# Designing a nanobody against aspartate aminotransferase

Our target is a bacterial aspartate aminotransferase, possibly just one domain of it.

Target sequence: MVATILSNEALRAIWEQELTDMRQRIHRMRQLFVNTLQEKGAEQDFSFIINQNGMFSFSGLTKEQVLRLRDEFGVYAVNSGRVNVAGMTPDNMAPLCEAIVAVL

Starting nanobody, numbered sequentially along the chain: EVQLAESGGGLVEPGGSLRLSCAASGRISISDALGWGRQAPGKQRELVATIDFIGDIEYVDSVKGRFTISRDNAKNTVYLQMNSLKPEDTAVYYCNAEKPLDGFFIYESWGQGTQVTVSS

Folding the sequences together gives this model.
Amino acid sequence: MVATILSNEALRAIWEQELTDMRQRIHRMRQLFVNTLQEKGAEQDFSFIINQNGMFSFSGLTKEQVLRLRDEFGVYAVNSGRVNVAGMTPDNMAPLCEAIVAVL
Amino acid sequence: EVQLAESGGGLVEPGGSLRLSCAASGRISISDALGWGRQAPGKQRELVATIDFIGDIEYVDSVKGRFTISRDNAKNTVYLQMNSLKPEDTAVYYCNAEKPLDGFFIYESWGQGTQVTVSS
């Protein structure tokens, strides 16, 4: 008879791996975001976004550009230009980046 | 609705320290980012420190090494330890919450603010 009991160390390792996976996915979305902006014709350099951490990112957009995103495209970024990178997907990336390029 | 209640502001000499606290309540969740912004007289409000659910922290350059943000998830409370305070740190300090919405959107909330004055 074998009884398998997860230790606190094993639970911590699982949690740490889940955090690592999440950070890696967010980094991939930052990369896709910057690449898609370039592909859609952005002349500005957005590569600084790749070096940011966490679930949210400063986009570098001005308050005036953020307001145009809201008014003209229905894209609701906060006034600081921060966006939820954790919520970005390959499917929502193209419309987002098209709108951003249009207000640059 | 998110309610944010700041405390800990006051008058302090240059080089001194203050610790700000913010209790978050209402429709707040652990997935929300918490933070601090400040607004000095005649300036726009700026985020100075944020901490998100996965533990990543950002500071504005002018406070790096002097300010430390921390979060107590059990109490939904965020703290800002401010050391080596300078007159240019004088501002109303606001607690901030950033709630992730569907897609790439953020809903942000601000507290009513607490005055920090650093004067010689």
């Amino acid at each position: 008879m074998v009884a398998t009991i997860l230790s606190n160390e094993a639970l911590r390792a699982i949690w740490e791996q889940e955090l690592t996976d999440m950070r890696q996915r967010i980094h991939r979305m930052r990369q896709l975001f910057v690449n898609t902006l370039q592909e859609k014709g952005a002349e500005q350099d957005f590569s600084f976004i790749i070096n940011q951490n966490g679930m949210f990112s400063f986009s570098g957009l001005t308050k005036e550009q953020v307001l145009r995103l809201r008014d003209e495209f229905g894209v609701y970024a906060v006034n600081s230009g921060r966006v939820n990178v954790a919520g970005m997907t390959p499917d929502n990336m193209a419309p987002l980046c098209e709108a951003i390029v249009a207000v640059l | 609705e998110v309610q944010l209640a700041e405390s800990g502001g006051g008058l302090v000499e240059p080089g001194g320290s203050l610790r700000l606290s913010c209790a978050a309540s209402g429709r707040i969740s652990i997935s929300d980012a918490l933070g601090w912004g400040r607004q000095a007289p005649g300036k726009q409000r700026e985020l100075v420190a944020t901490i998100d659910f996965i533990g990543d922290i950002e500071y504005v350059d002018s406070v790096k090494g002097r300010f430390t943000i921390s979060r107590d998830n059990a109490k939904n409370t965020v703290y800002l330890q401010m050391n080596s305070l300078k007159p240019e740190d004088t501002a109303v300090y606001y607690c901030n919450a950033e709630k992730p919405l569907d897609g790439f959107f953020i809903y942000e909330s601000w507290g009513q603010g607490t005055q920090v004055t650093v004067s010689s």

Everything we discuss is computed rather than measured: the structures are models, and each effect on binding is a prediction drawn from them.

## Phe105Met

We begin in the binder's CDR3, where Phe105 rests against the target's Val75 and Tyr76. Under Phe105Met, binding is predicted to be roughly preserved.

Methionine keeps the Tyr76 contact and lets go of Val75, which suggests that an aromatic ring is dispensable here. With no clear gain, the starting sequence remains our working design.

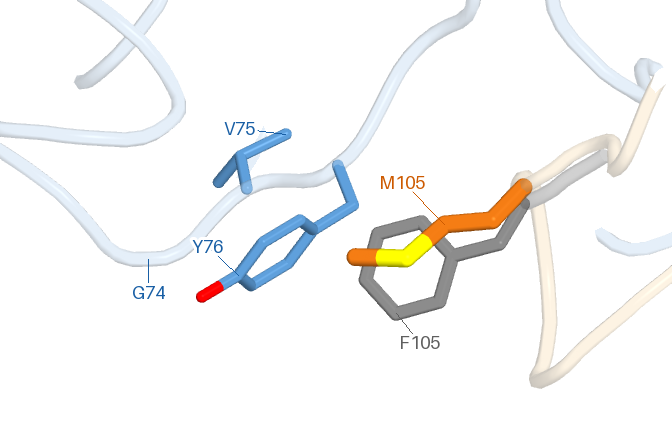
Phe105Met beside the target's Gly74, Val75 and Tyr76, with the old side chain gray, the new one orange and target residues blue. In every panel, a dashed line is a polar contact in that particular model; the discussion ignores those that don't recur across predictions.

## Ile106Ser

Next door, the binder's Ile106 touches the target's Phe56, Val78, Arg82, Val83 and Asn84. In the models, Ile106Ser seems unfavorable to binding.

Of those partners, serine reaches only Phe56. A small polar side chain probably cannot fill the space that a branched hydrocarbon occupies against these strands, so we keep isoleucine.

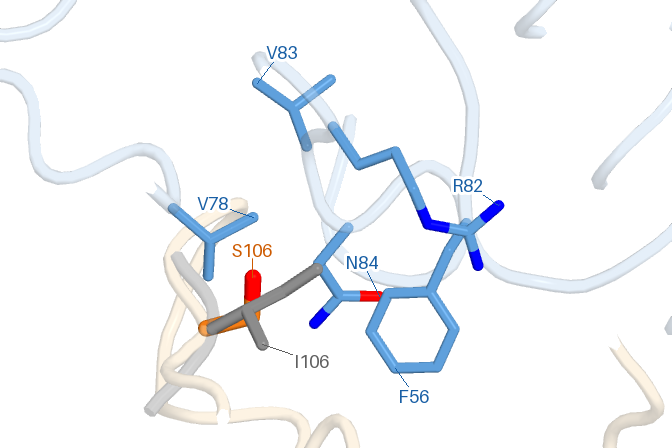
Ile106Ser with the target's Phe56, Val78, Arg82, Val83 and Asn84.

## Ala33Ser

In CDR1, the binder's Ala33 lies against the target's Phe56. The Ala33Ser variant is expected to bind more weakly than the working design.

Serine still touches Phe56, so the contacts alone don't explain this. Perhaps a hydroxyl gives up water beside that ring without gaining a hydrogen bond in return. Alanine stays.

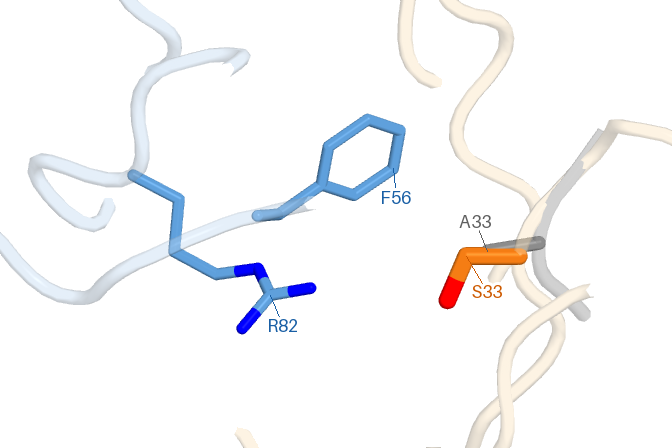
Ala33Ser near the target's Phe56 and Arg82.

## Glu108Tyr

Back in CDR3, Glu108 leans on the target's Val78. Given Glu108Tyr, the binder is predicted to bind far worse.

The modeling cannot place this variant on the target with any confidence, so we have no new contacts to interpret. Either the added bulk or the lost charge could be responsible. We retain glutamate.

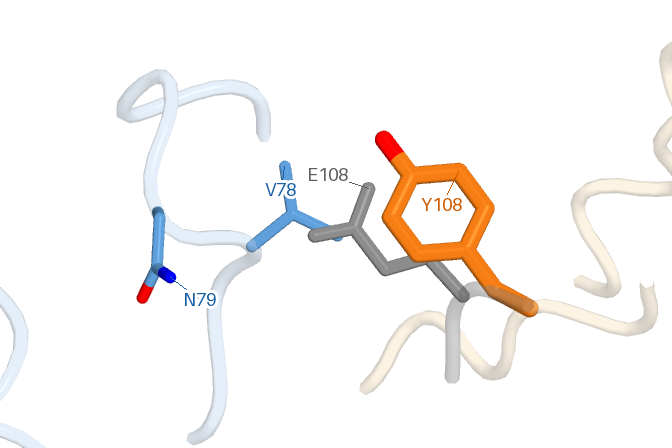
Glu108Tyr with the target's Val78 and Asn79.

## Phe104Ser

The binder's Phe104 spans the target's Val75, Met88, Asn92 and Leu96, and makes a main-chain hydrogen bond with its Asn84. After Phe104Ser, predicted binding is reduced.

Serine keeps that bond and still touches Met88 and Leu96, but Val75 and Asn92 are out of reach. The broad ring apparently matters for covering this largely nonpolar patch, and it stays.

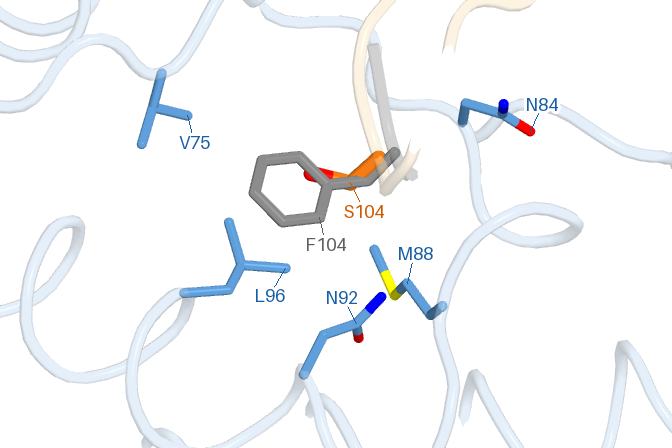
Phe104Ser among the target's Val75, Asn84, Met88, Asn92 and Leu96.

## Asp52Glu

Over in CDR2, Asp52 hydrogen-bonds to the backbone of the target's Met55. Under Asp52Glu, computed binding is improved.

Glutamate carries the same charge one methylene farther out. It bonds to the backbone of both Met55 and Phe56 on the target, and nestles against Gly54 and Met55. That reach plausibly outweighs some contacts lost by the binder's Phe53 and Ile54. Glu52 joins the working design.

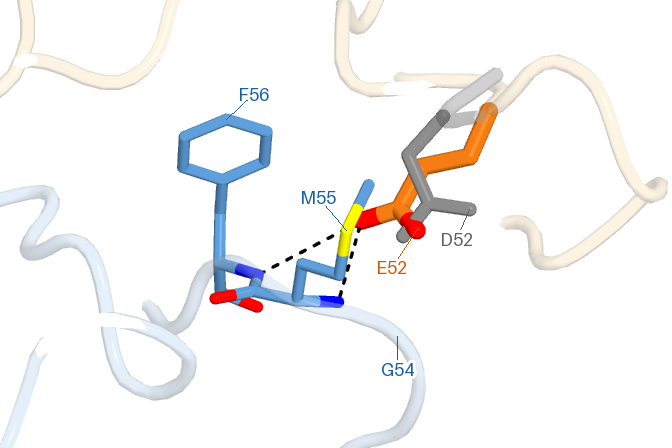
Asp52Glu alongside the target's Gly54, Met55 and Phe56.

## Phe105Asn

We return to the binder's Phe105, still lying against the target's Val75 and Tyr76. Placed in the working design, Phe105Asn seems favorable to binding in the models.

Asparagine stays against Tyr76 and hydrogen-bonds to its backbone, while its own backbone bonds to the target's Asn84. The binder's Ile106 also gains a main-chain bond with Tyr76. Since methionine changes little, the benefit likely comes from this polar pairing. We carry Asn105 forward with Glu52.

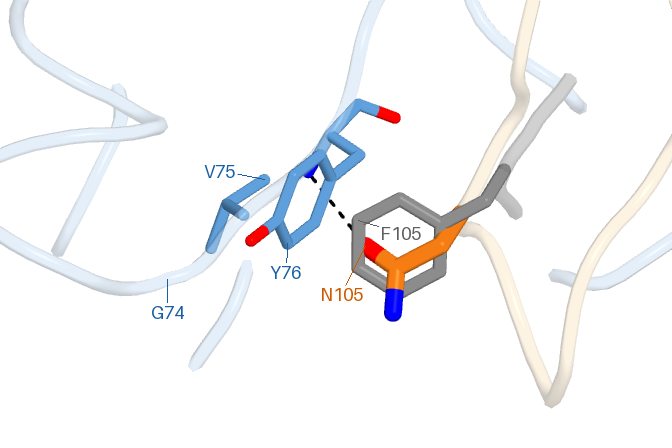
Phe105Asn next to the target's Gly74, Val75 and Tyr76.

## Asp32Leu

In CDR1, the binder's Asp32 only grazes the target's Phe56. The Asp32Leu variant is predicted to bind much more weakly than the working design.

Leucine finds no consistent partner. Elsewhere, the binder's Leu47 leaves the target's Phe58, and its Glu108 loses a bond to the target's Asn79. Local contacts explain little; aspartate may help shape its own loop. We keep it.

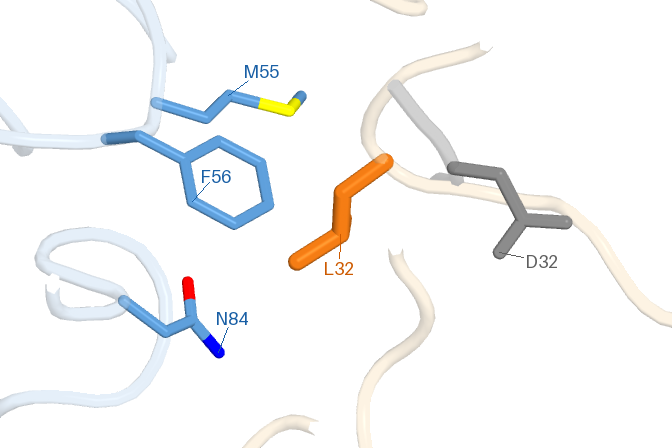
Asp32Leu near the target's Met55, Phe56 and Asn84.

## Ala33Ile

Now back to the binder's Ala33, whose methyl group meets the target's Phe56. With Ala33Ile, the models say the binder will likely bind far worse.

Isoleucine still touches Phe56, but the binder's Leu47, Thr50 and Asn105 lose interactions with the target's Phe58, Arg82 and Asn84, respectively. The extra bulk may shift how the surfaces meet. Taken with serine, this suggests a site suited to something both small and nonpolar, so alanine remains.

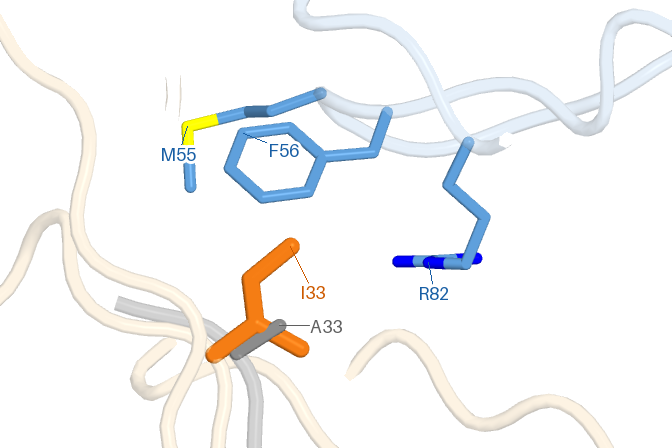
Ala33Ile with the target's Met55, Phe56 and Arg82.

## Phe104Leu

In the current working design, Phe104 contacts the target's Val75, Asn92 and Leu96. Predicted binding after Phe104Leu is sharply reduced.

Leucine touches Met88 and Leu96 but, like serine, misses Val75 and Asn92. Being hydrophobic seems insufficient here; the ring's length and flat shape probably count. We hold on to phenylalanine.

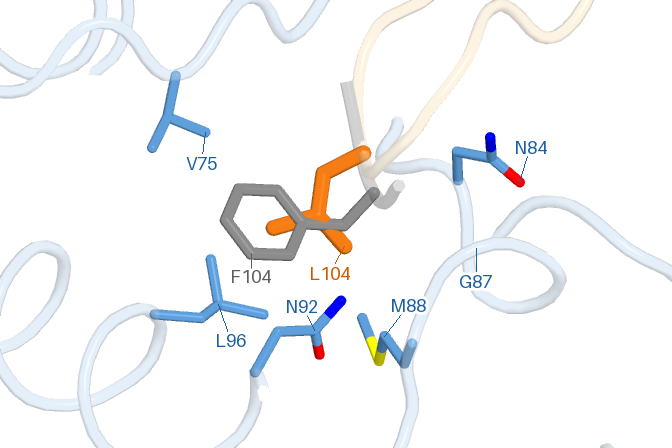
Phe104Leu among the target's Val75, Met88, Asn92 and Leu96.

## Thr50His

The binder's Thr50, in CDR2, now sits against the target's Arg82. Under Thr50His, modeled binding is impaired.

Histidine keeps that contact, but the binder's Asp56 loses its salt bridge to the target's Arg23. The larger side chain may nudge CDR2 enough to separate those charges. Threonine stays in place.

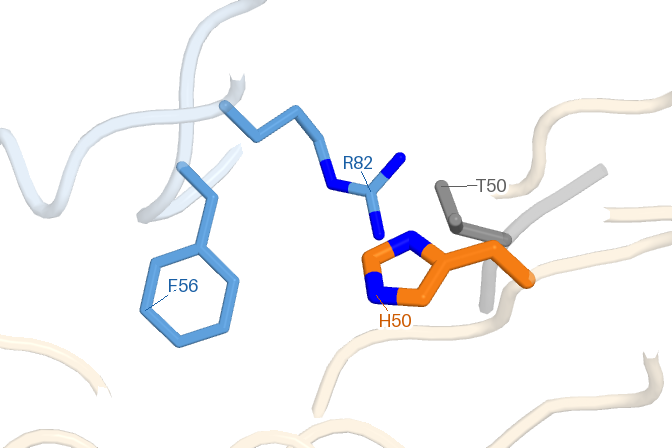
Thr50His by the target's Phe56 and Arg82.

## Ile54Gly

Farther along CDR2, Ile54 lies against the target's helical residues Trp15 and Leu19. Placed in the working design, Ile54Gly appears strongly unfavorable to predicted binding.

Glycine loses both contacts, though its backbone gains a hydrogen bond to the target's Arg23. That bond presumably cannot make up for uncovering a hydrophobic surface and loosening the loop. We set glycine aside.

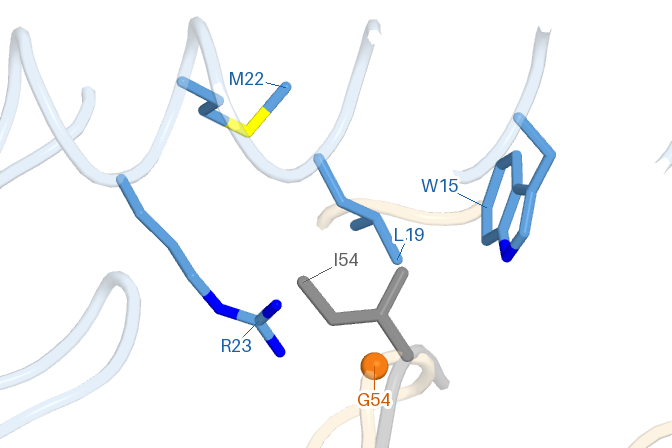
Ile54Gly facing the target's Trp15, Leu19, Met22 and Arg23.

## Ile54Phe

We stay with the binder's Ile54 and its target partners, Trp15 and Leu19. The Ile54Phe variant is expected to bind more strongly than the working design.

Phenylalanine keeps both contacts and adds a bond from its backbone to the target's Arg23. Glycine makes that bond too, so the likelier advantage is a large ring covering the hydrophobic helix face. Phe54 joins Glu52 and Asn105.

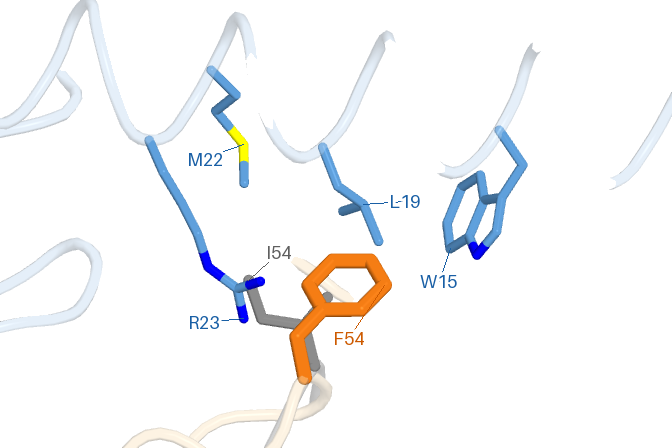
Ile54Phe facing the target's Trp15, Leu19, Met22 and Arg23.

## Phe104Pro

Consider again the binder's Phe104, set against the target's Val75, Asn92 and Leu96. If given Phe104Pro, the binder is predicted to bind worse.

Proline touches Met88 and Leu96 and makes a main-chain bond with the target's Asn84, while the binder's Asn105 loses its bond to that residue. Serine, leucine and proline all give up Val75 and Asn92, a plausible shared cause, though it doesn't explain why leucine's drop is the steepest. Phenylalanine stays.

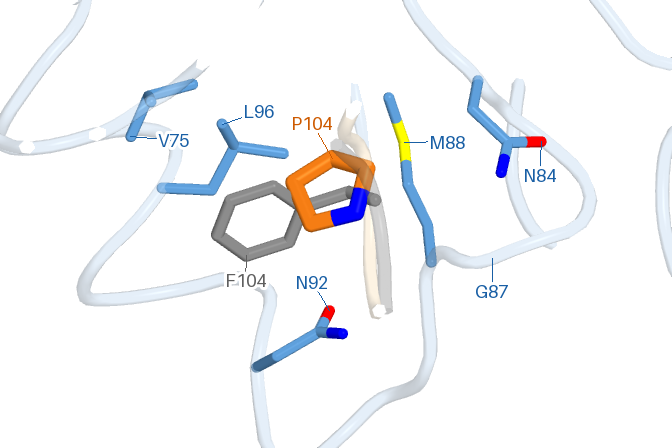
Phe104Pro among the target's Val75, Asn84, Met88, Asn92 and Leu96.

## Phe53Ile

The binder's Phe53, in CDR2, touches the target's helices in the starting model but has no lasting partner in the working design. After Phe53Ile, binding is tentatively predicted to fall.

Isoleucine has no lasting partner either, so contacts offer no explanation. The ring may support the loop's shape, and we leave it as it is.

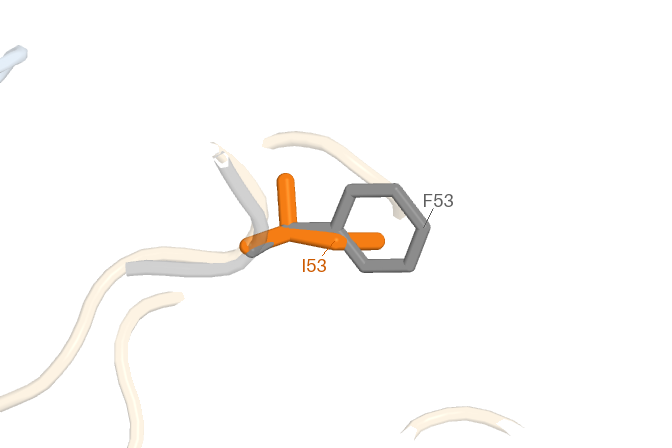
Phe53Ile, with no target residue near enough to draw.

## Asp32Glu

We revisit the binder's Asp32 and its glancing contact with the target's Phe56. Under Asp32Glu, computed binding is impaired.

Glutamate merely brushes the target's Met55 and Phe56, and the binder's Phe54 loses its bond to the target's Arg23. Keeping the charge softens the penalty compared with leucine, but aspartate's shorter length seems to matter too, perhaps indirectly. We keep Asp32.

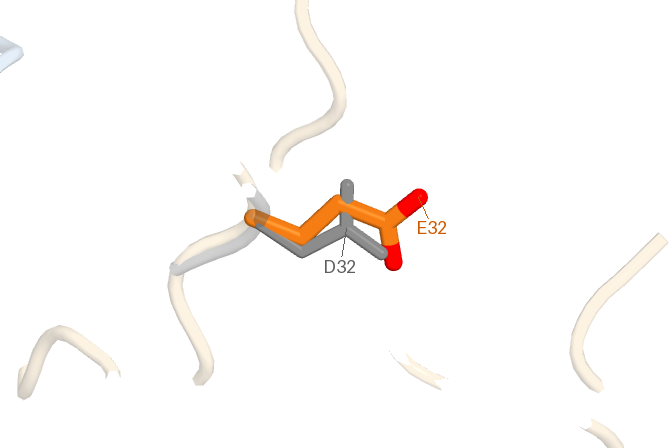
Asp32Glu, with no target residue close enough to show.

## The resulting design

Our best design carries Asp52Glu, Ile54Phe and Phe105Asn. It is predicted to bind far better than the starting nanobody, with a confidently modeled interface.

Its sequence: EVQLAESGGGLVEPGGSLRLSCAASGRISISDALGWGRQAPGKQRELVATIEFFGDIEYVDSVKGRFTISRDNAKNTVYLQMNSLKPEDTAVYYCNAEKPLDGFNIYESWGQGTQVTVSS

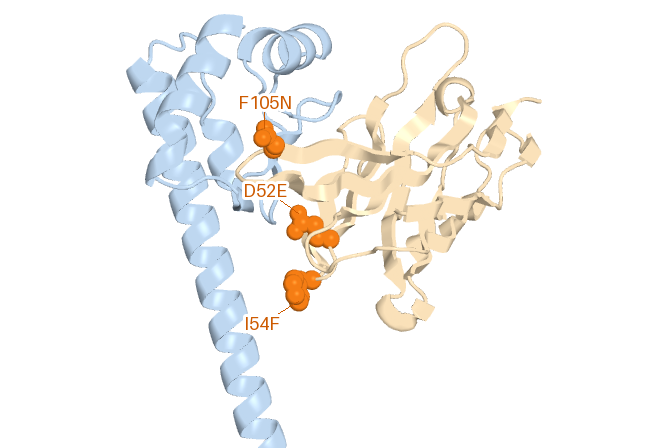
The whole final complex, with the target pale blue, the binder pale orange and the side chains changed by Asp52Glu, Ile54Phe and Phe105Asn as orange spheres.

## What this target wants from a binder

So what do the predictions favor? First, substantial hydrophobic side chains in the right places: phenylalanine at binder position 54 against the target's Trp15 and Leu19, phenylalanine at 104 across its Val75, Asn92 and Leu96, and isoleucine at 106 against its Phe56 and Val78.

Second, they favor polar groups that reach the target's exposed backbone. The binder's Glu52 does this at Met55 and Phe56, its Asn105 at Tyr76, and its Glu108 at Asn79. The binder's Asp56 and Glu98 also form salt bridges with the target's Arg23 and Arg82, although no substitution tests them directly.

Finally, the predictions argue against shrinking the binder's hydrophobic anchors, adding bulk at its positions 33, 50 or 108, or putting a hydroxyl at 33. They also favor keeping the binder's Asp32 and Phe53, a reminder that a residue with little direct contact is not necessarily free to change.